The target is acyloxyacyl hydrolase from Candidatus Pelagibacteraceae, possibly just one domain of it.

Target sequence: MFDFSDTTQRTGLFGFQHQNEELFRDSFLGKLSPITGGFITENSAIYVYTGIESELDMGFFKITPSFAPGYYNYGDGKDLGYPLEFKTEVQMTLGSDTTQLGMSYNHISNASLGTKNPGANTYVFNFLKKF

Starting minibinder: QPKESIRFSFGKQVDIKLSPAQKRRLRRIVRRKIRIIRELAKNPDDEKNRKLITILLFIIPIIAQMLESNDDDDN

Predicted complex (target, then binder):
């Protein structure tokens, strides 16, 4: 991963995401399922998003890329330059068919639609429950 | 078969600064990954190839977004 030694800002966050596998589409990118979720940081930045994911079965673990446009309100947190932000994420998980643990990294960018585009980087531990 | 799932996440939002050397390395990695996609696409019916192409097609934009954000973000 990249060297964080030059950064001075780290903010905790909590997130929630729902995935609906019933509304999937088969594609070259795999089975694309809709996701909707959000997170809140300790300094009250809020991001809510909806998009797609593709869960790839790699054997004993899964890799799940996703892409989701969303709305970002920076609160007392990092100003990302524009409220329309696009989240791109890669998740790795392992576990059973109903319960998975993993980690993910995502980057959030306004794709230069704003006056600036500093972006945000997020590392999270994930707990997934399937129904 | 499960039809839905929920995910709880705990973690950190962090700033990442890239040195000029790190930026050059990432640009080389992106170019190499694009070449790999072209080779994998020669046999697109192979399931392993499709999975690898899918993963790379998400990783490359992540790196590109990080490079773009770092270019726009003055120290």
């Amino acid at each position: 991963m990249f060297d964080f030694s030059d950064t001075t800002q780290r903010t905790g966050l909590f997130g929630f995401q729902h995935q609906n596998e019933e509304l999937f589409r088969d594609s070259f990118l795999g089975k694309l399922s809709p996701i909707t979720g959000g997170f809140i940081t300790e300094n009250s930045a809020i991001y809510v998003y909806t998009g797609i994911e593709s869960e790839l079965d790699m054997g004993f673990f899964k890799i799940t890329p996703s892409f989701a446009p969303g709305y970002y309100n920076y609160g007392d947190g990092k100003d990302l330059g524009y409220p329309l932000e696009f989240k791109t994420e890669v998740q790795m998980t392992l576990g059973s068919d109903t319960t998975q643990l993993g980690m993910s990294y995502n980057h959030i960018s306004n794709a230069s639609l704003g006056t600036k585009n500093p972006g945000a980087n997020t590392y999270v531990f994930n707990f997934l429950k399937k129904f | 078969q499960p039809k839905e799932s929920i995910r709880f996440s705990f973690g950190k939002q962090v700033d990442i600064k890239l040195s000029p050397a790190q930026k050059r390395r990432l640009r080389r990695i992106v170019r190499r990954k694009i070449r790999i996609i072209r080779e994998l696409a020669k046999n697109p019916d192979d399931e392993k190839n499709r999975k690898l192409i899918t993963i790379l097609l998400f990783i490359i934009p992540i790196i590109a977004q990080m490079l773009e954000s770092n270019d726009d973000d003055d120290n």

Every structure and binding change here is a computer prediction rather than a measurement.

Problem: What does Asp15Arg do in the binder's loop?

Solution: Predicted affinity is essentially unchanged, so the starting design remains the current lead. Arginine keeps the backbone hydrogen bond to target Gln9 but trades a salt bridge with target Lys78 for like-charge proximity. That bridge appears dispensable.

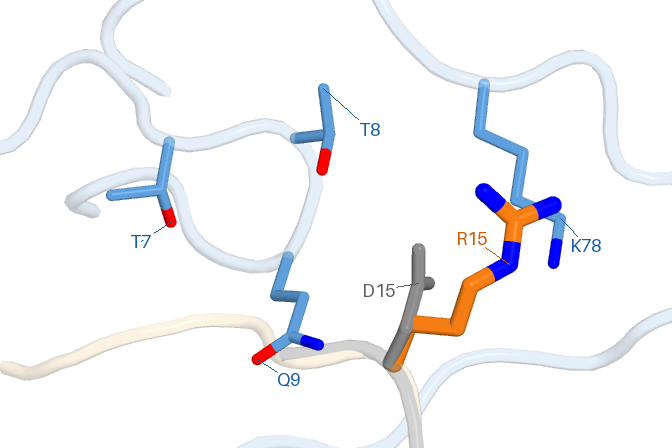
Asp15Arg near target Gln9 and Lys78, with the old side chain gray, the new one orange and target residues blue. Only one of the repeated predictions is pictured each time, with dashes for its possible hydrogen bonds; the text counts only contacts that most of the models share.

Problem: How does Ile62Leu, in the binder's second helix, fare?

Solution: It outperforms in silico and becomes the current lead. Leucine still rests against target Thr88 and Tyr105 and also reaches His107. Branching farther from the backbone may fit this patch better.

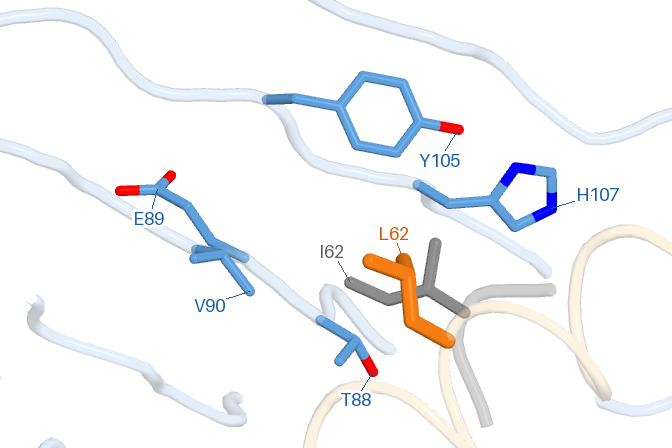
Ile62Leu with target Thr88, Tyr105 and His107.

Problem: What follows from Met66Trp/Ser69Leu, in that helix and the loop beyond?

Solution: The pair is expected to reduce affinity sharply and is dropped. Tryptophan gains target Phe2 and a hydrogen bond to Tyr105 but loses methionine's contact with His107. Leucine touches that histidine without serine's hydrogen bond. Bulk or lost polarity could be responsible.

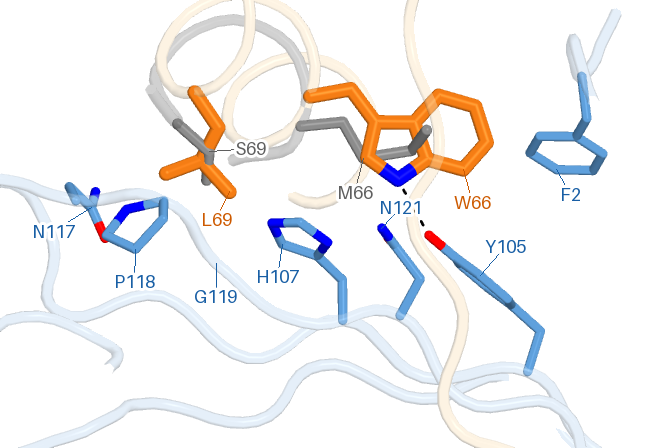
Met66Trp/Ser69Leu with target Phe2, Tyr105 and His107.

Problem: Does Lys12Ile matter in the binder's strand?

Solution: This candidate ties with the current lead in silico and is not kept. Either residue simply pairs its backbone with target Tyr123.

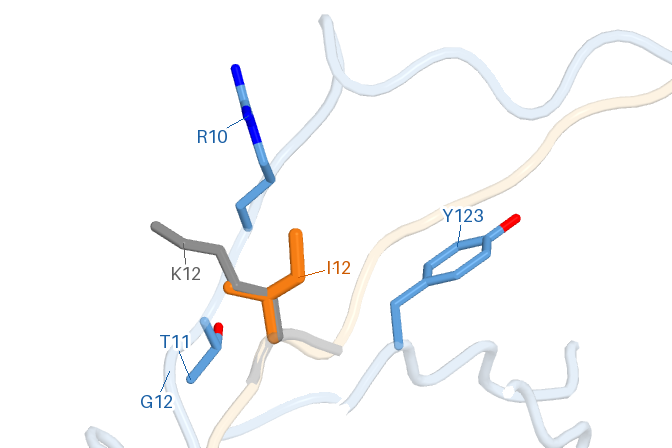
Lys12Ile with target Arg10 and Tyr123.

Problem: What about Ser9Gln, mid-strand?

Solution: No real affinity change is expected, and serine stays. Glutamine preserves the contacts with target Gly15 and Val124 and the hydrogen bond to Asn126. Its extra packing against Asn126 brings no evident benefit.

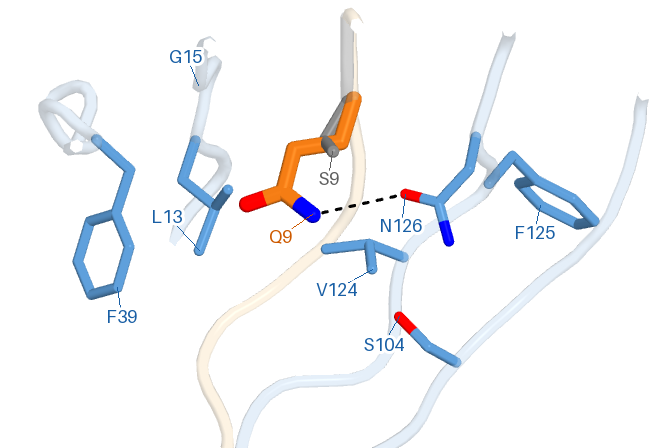
Ser9Gln with target Gly15, Val124 and Asn126.

Problem: How does Glu4Gln/Asp15Arg, spanning both ends of the strand, compare?

Solution: It is expected to enhance affinity, and both swaps enter the current lead. Glutamine retains the hydrogen bonds to target His18 and Phe131 but loses touch with Asn20. Arginine gives up the bridge to target Lys78 and only grazes Gln9 and Asn121. Shedding negative charge near target Glu21 might help, but Glu4Gln is never tested alone.

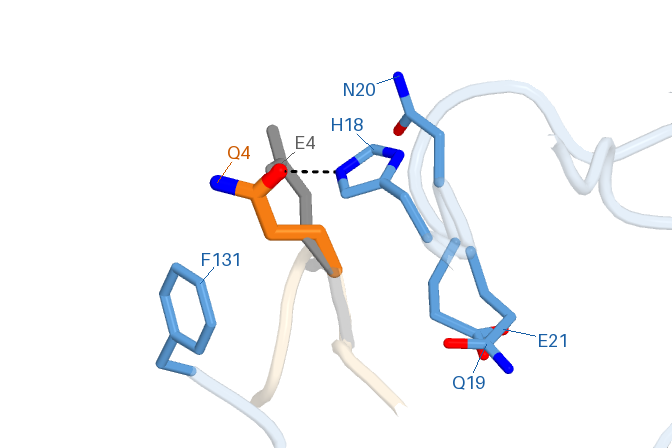
Glu4Gln with target His18, Asn20, Glu21 and Phe131.

Problem: What happens with Lys12Ile/Asn70Asp, in the strand and the tail loop?

Solution: The candidate underperforms in silico and is set aside. Both positions keep their backbone bonds, to target Tyr123 and Asn117 respectively. Nearby, binder Gln13 and Val14 lose packing against target Thr11 and Asn121, though neither swap can be singled out.

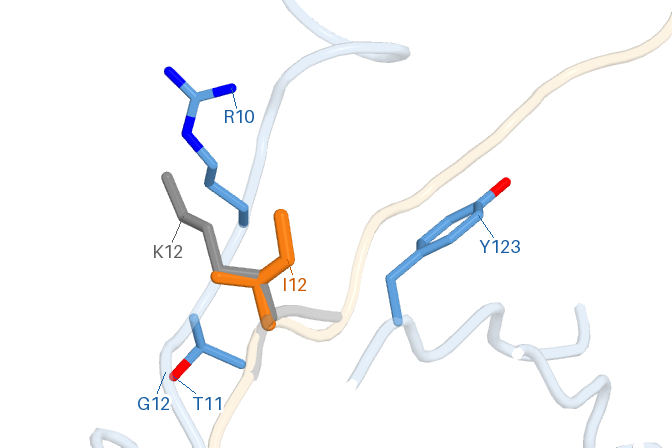
Lys12Ile with target Thr11 and Tyr123.

Problem: How does the strand respond to Phe8Ile/Gln13Pro?

Solution: Modelled affinity holds steady, and the current lead stands. Isoleucine keeps target Phe14 but loses Phe16. Proline, lacking an amide hydrogen, forfeits the backbone bond to target Thr11, suggesting some tolerance at this end of the strand.

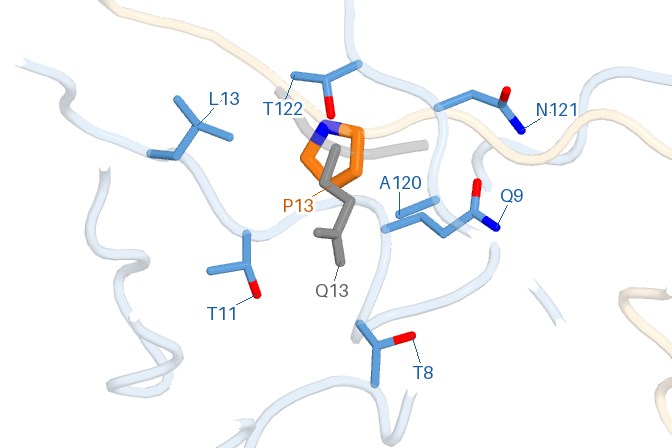
Gln13Pro with target Thr11, Asn121 and Thr122.

Problem: What does Lys12Ile do alone, now that the binder carries Gln4 and Arg15?

Solution: It underperforms by a wide margin in silico, so lysine stays. The backbone bond to target Tyr123 survives, but binder Val14 loses target Asn121, and binder Asp71 loses target Lys78 and Pro118. Position 12's own contacts do not explain this, and the earlier tie suggests that context matters.

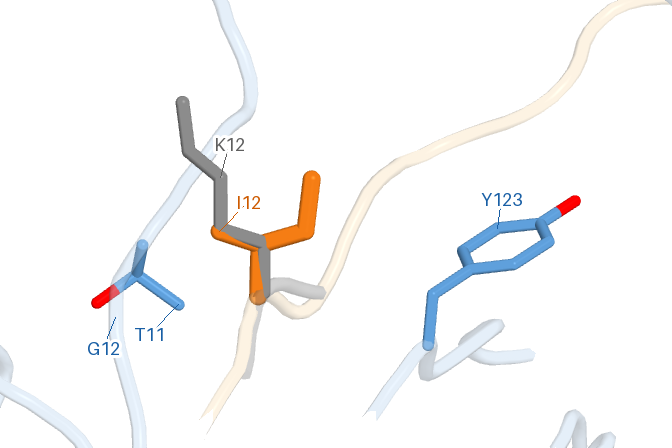
Lys12Ile with target Thr11, Gly12 and Tyr123.

Problem: What comes of Phe10Ile/Lys12Ile/Met66Gln, across strand and helix?

Solution: Affinity is expected to fall, and the trio is discarded. Ile10 loses phenylalanine's packing against target Phe14, while Ile12 keeps its backbone bond. Gln66 replaces methionine's packing with hydrogen bonds to target Tyr105, His107 and Asn121. Since Lys12Ile alone underperforms on this lead, the other swaps need not be harmful.

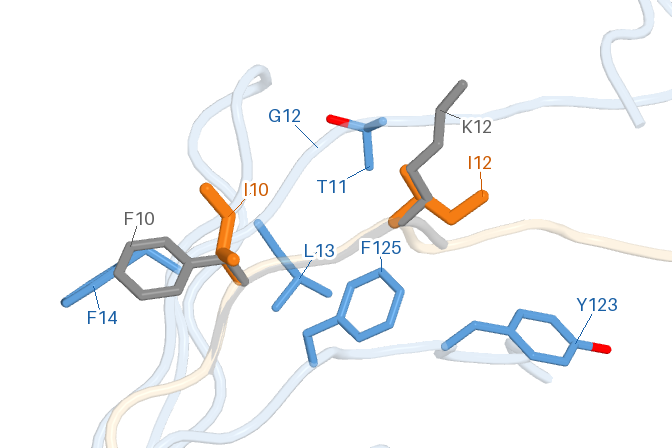
Phe10Ile and Lys12Ile with target Phe14, Tyr123 and Phe125.

Problem: Where does Ser9Gly/Phe10Ile/Pro61Met land?

Solution: This candidate outperforms in silico and takes over as the current lead. Positions 9 and 10 keep their backbone bonds but shed contacts with target Val124, Asn126 and Phe14. In the helix, Pro61 had no stable target contact, whereas methionine reaches target Phe67 and Thr88. That packing and a more regular helix could explain the gain, though no swap is isolated.

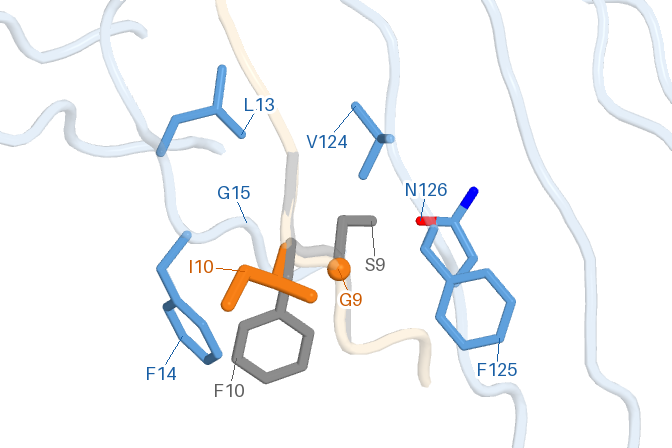
Ser9Gly and Phe10Ile with target Phe14, Val124 and Asn126.

Problem: Does Ile16Val, just past the strand, make a difference?

Solution: Hardly any is predicted, so isoleucine stays. The smaller valine touches the same target residues, Phe2, Phe4 and Asn121.

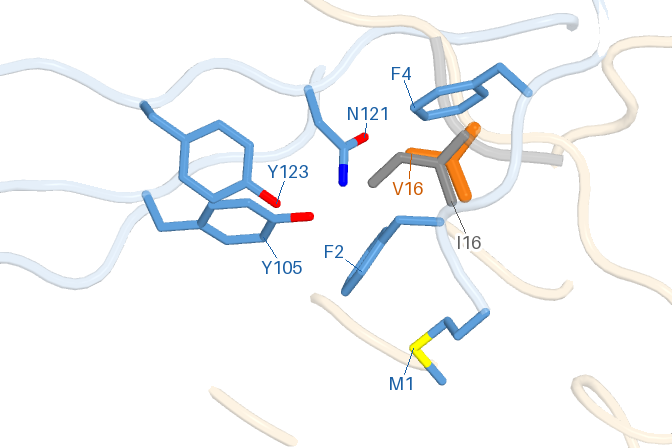
Ile16Val with target Phe2, Phe4 and Asn121.

Problem: What is the effect of Glu68Gln at the second helix's end?

Solution: Expected affinity stays level, and the swap is not adopted. Glutamate only brushes target Ser112 and Asn117. Glutamine forms a hydrogen bond to Ser112, which may be worth little in competition with water.

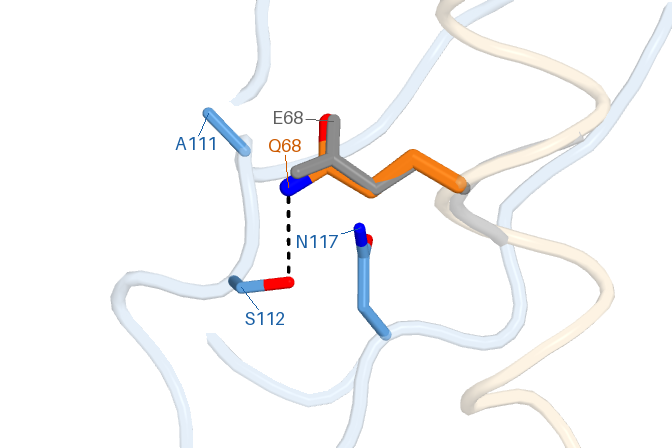
Glu68Gln with target Ser112 and Asn117.

Problem: How does Ser5Asp, early in the strand, perform?

Solution: It matches the current lead in silico without replacing it. Aspartate gains a salt bridge to target Lys130 but loses serine's side-chain hydrogen bonds to Gln19 and Glu21 and sits near the target's acidic Glu53 and Glu55. These effects may cancel.

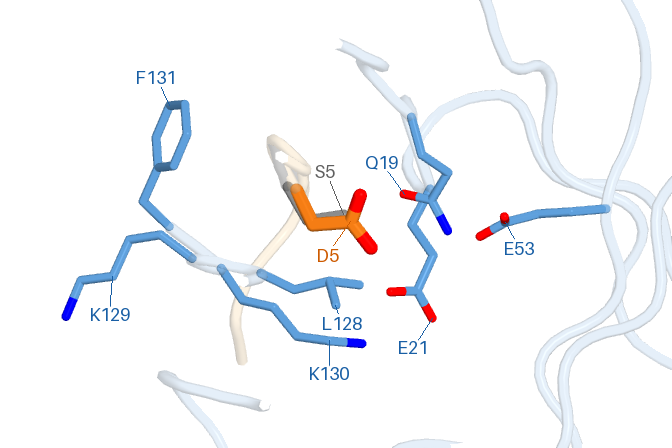
Ser5Asp with target Gln19, Glu21, Glu53 and Lys130.

Problem: What does Lys12Leu do?

Solution: Predicted affinity barely moves, and lysine is retained. Leucine makes the same backbone bond to target Tyr123, so the positive charge seems unnecessary in this lead.

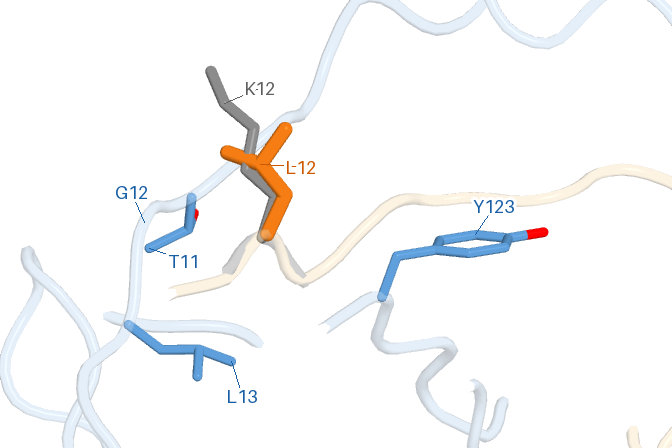
Lys12Leu with target Gly12 and Tyr123.

Problem: How do the strand swaps Lys3Pro/Phe8Ile play out?

Solution: The result is a tie in silico, and neither is carried forward. Proline keeps the backbone bond to target Glu21 but loses those to Glu22 and Phe131. Isoleucine lies against target Phe16 and Phe127 rather than Phe14 and Phe16, apparently an adequate hydrophobic substitute.

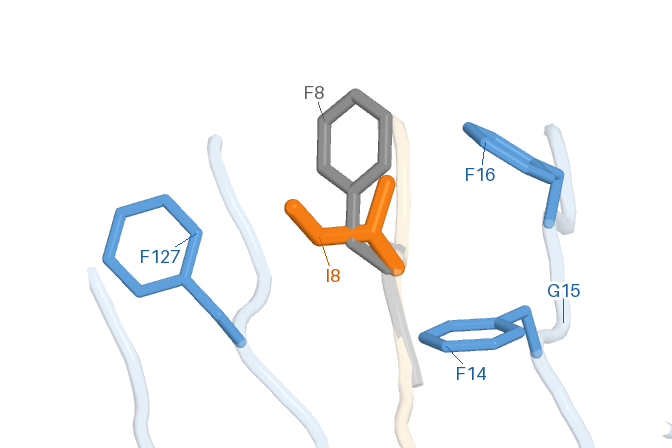
Phe8Ile with target Phe14, Phe16 and Phe127.

Problem: What results from Gln4Asn/Ser5Asn/Met61Phe?

Solution: Affinity is expected to stay about the same, leaving the current lead in place. Asn4 preserves the hydrogen bond to target His18, while Asn5 exchanges side-chain hydrogen bonds to target Gln19 and Glu21 for packing. Phenylalanine covers target Phe67 and Thr88 as methionine did.

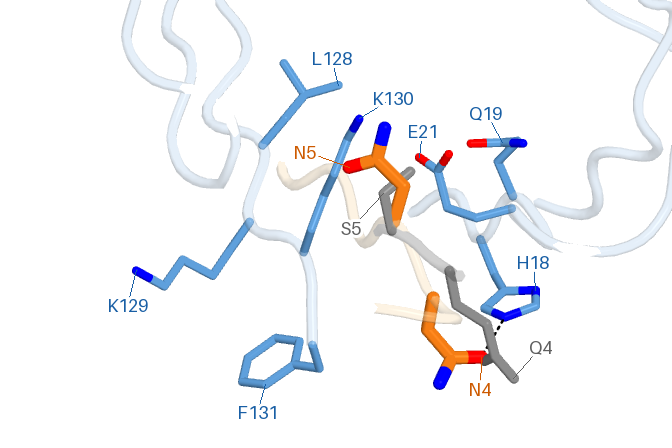
Gln4Asn and Ser5Asn with target His18, Gln19 and Glu21.

The best design overall carries Glu4Gln/Ser9Gly/Phe10Ile/Asp15Arg/Pro61Met/Ile62Leu. It far outperforms the starting design in silico, and its interface is modelled with confidence.

Final sequence: QPKQSIRFGIGKQVRIKLSPAQKRRLRRIVRRKIRIIRELAKNPDDEKNRKLITILLFIIMLIAQMLESNDDDDN

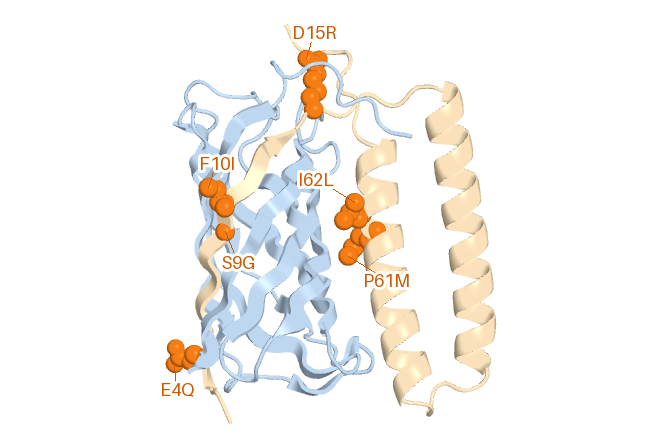
The final complex, with the target pale blue, the binder pale orange and side chains that differ from the start as orange spheres.

The predictions favor a binder whose residues 3 to 14 pair through their backbone with two target strands, around Thr11 to Gln19 and Asn121 to Phe131. Along this stretch they favor a neutral amide at position 4 and hydrophobic side chains at 6 and 8 against the target's phenylalanines, while 9 and 10 tolerate smaller residues. Binder Arg7, never varied, forms a salt bridge with target Glu89.

On the helix, they favor leucine at 62 against target Thr88, Tyr105 and His107, the only gain traced to a single swap, and a sizeable hydrophobic residue at 61 against target Phe67 and Thr88. They argue against the bulky Trp66/Leu69 pair and against isoleucine at 12 alongside Gln4 and Arg15. Adding a hydrogen bond at 68 or a salt bridge at 5 brings no predicted gain.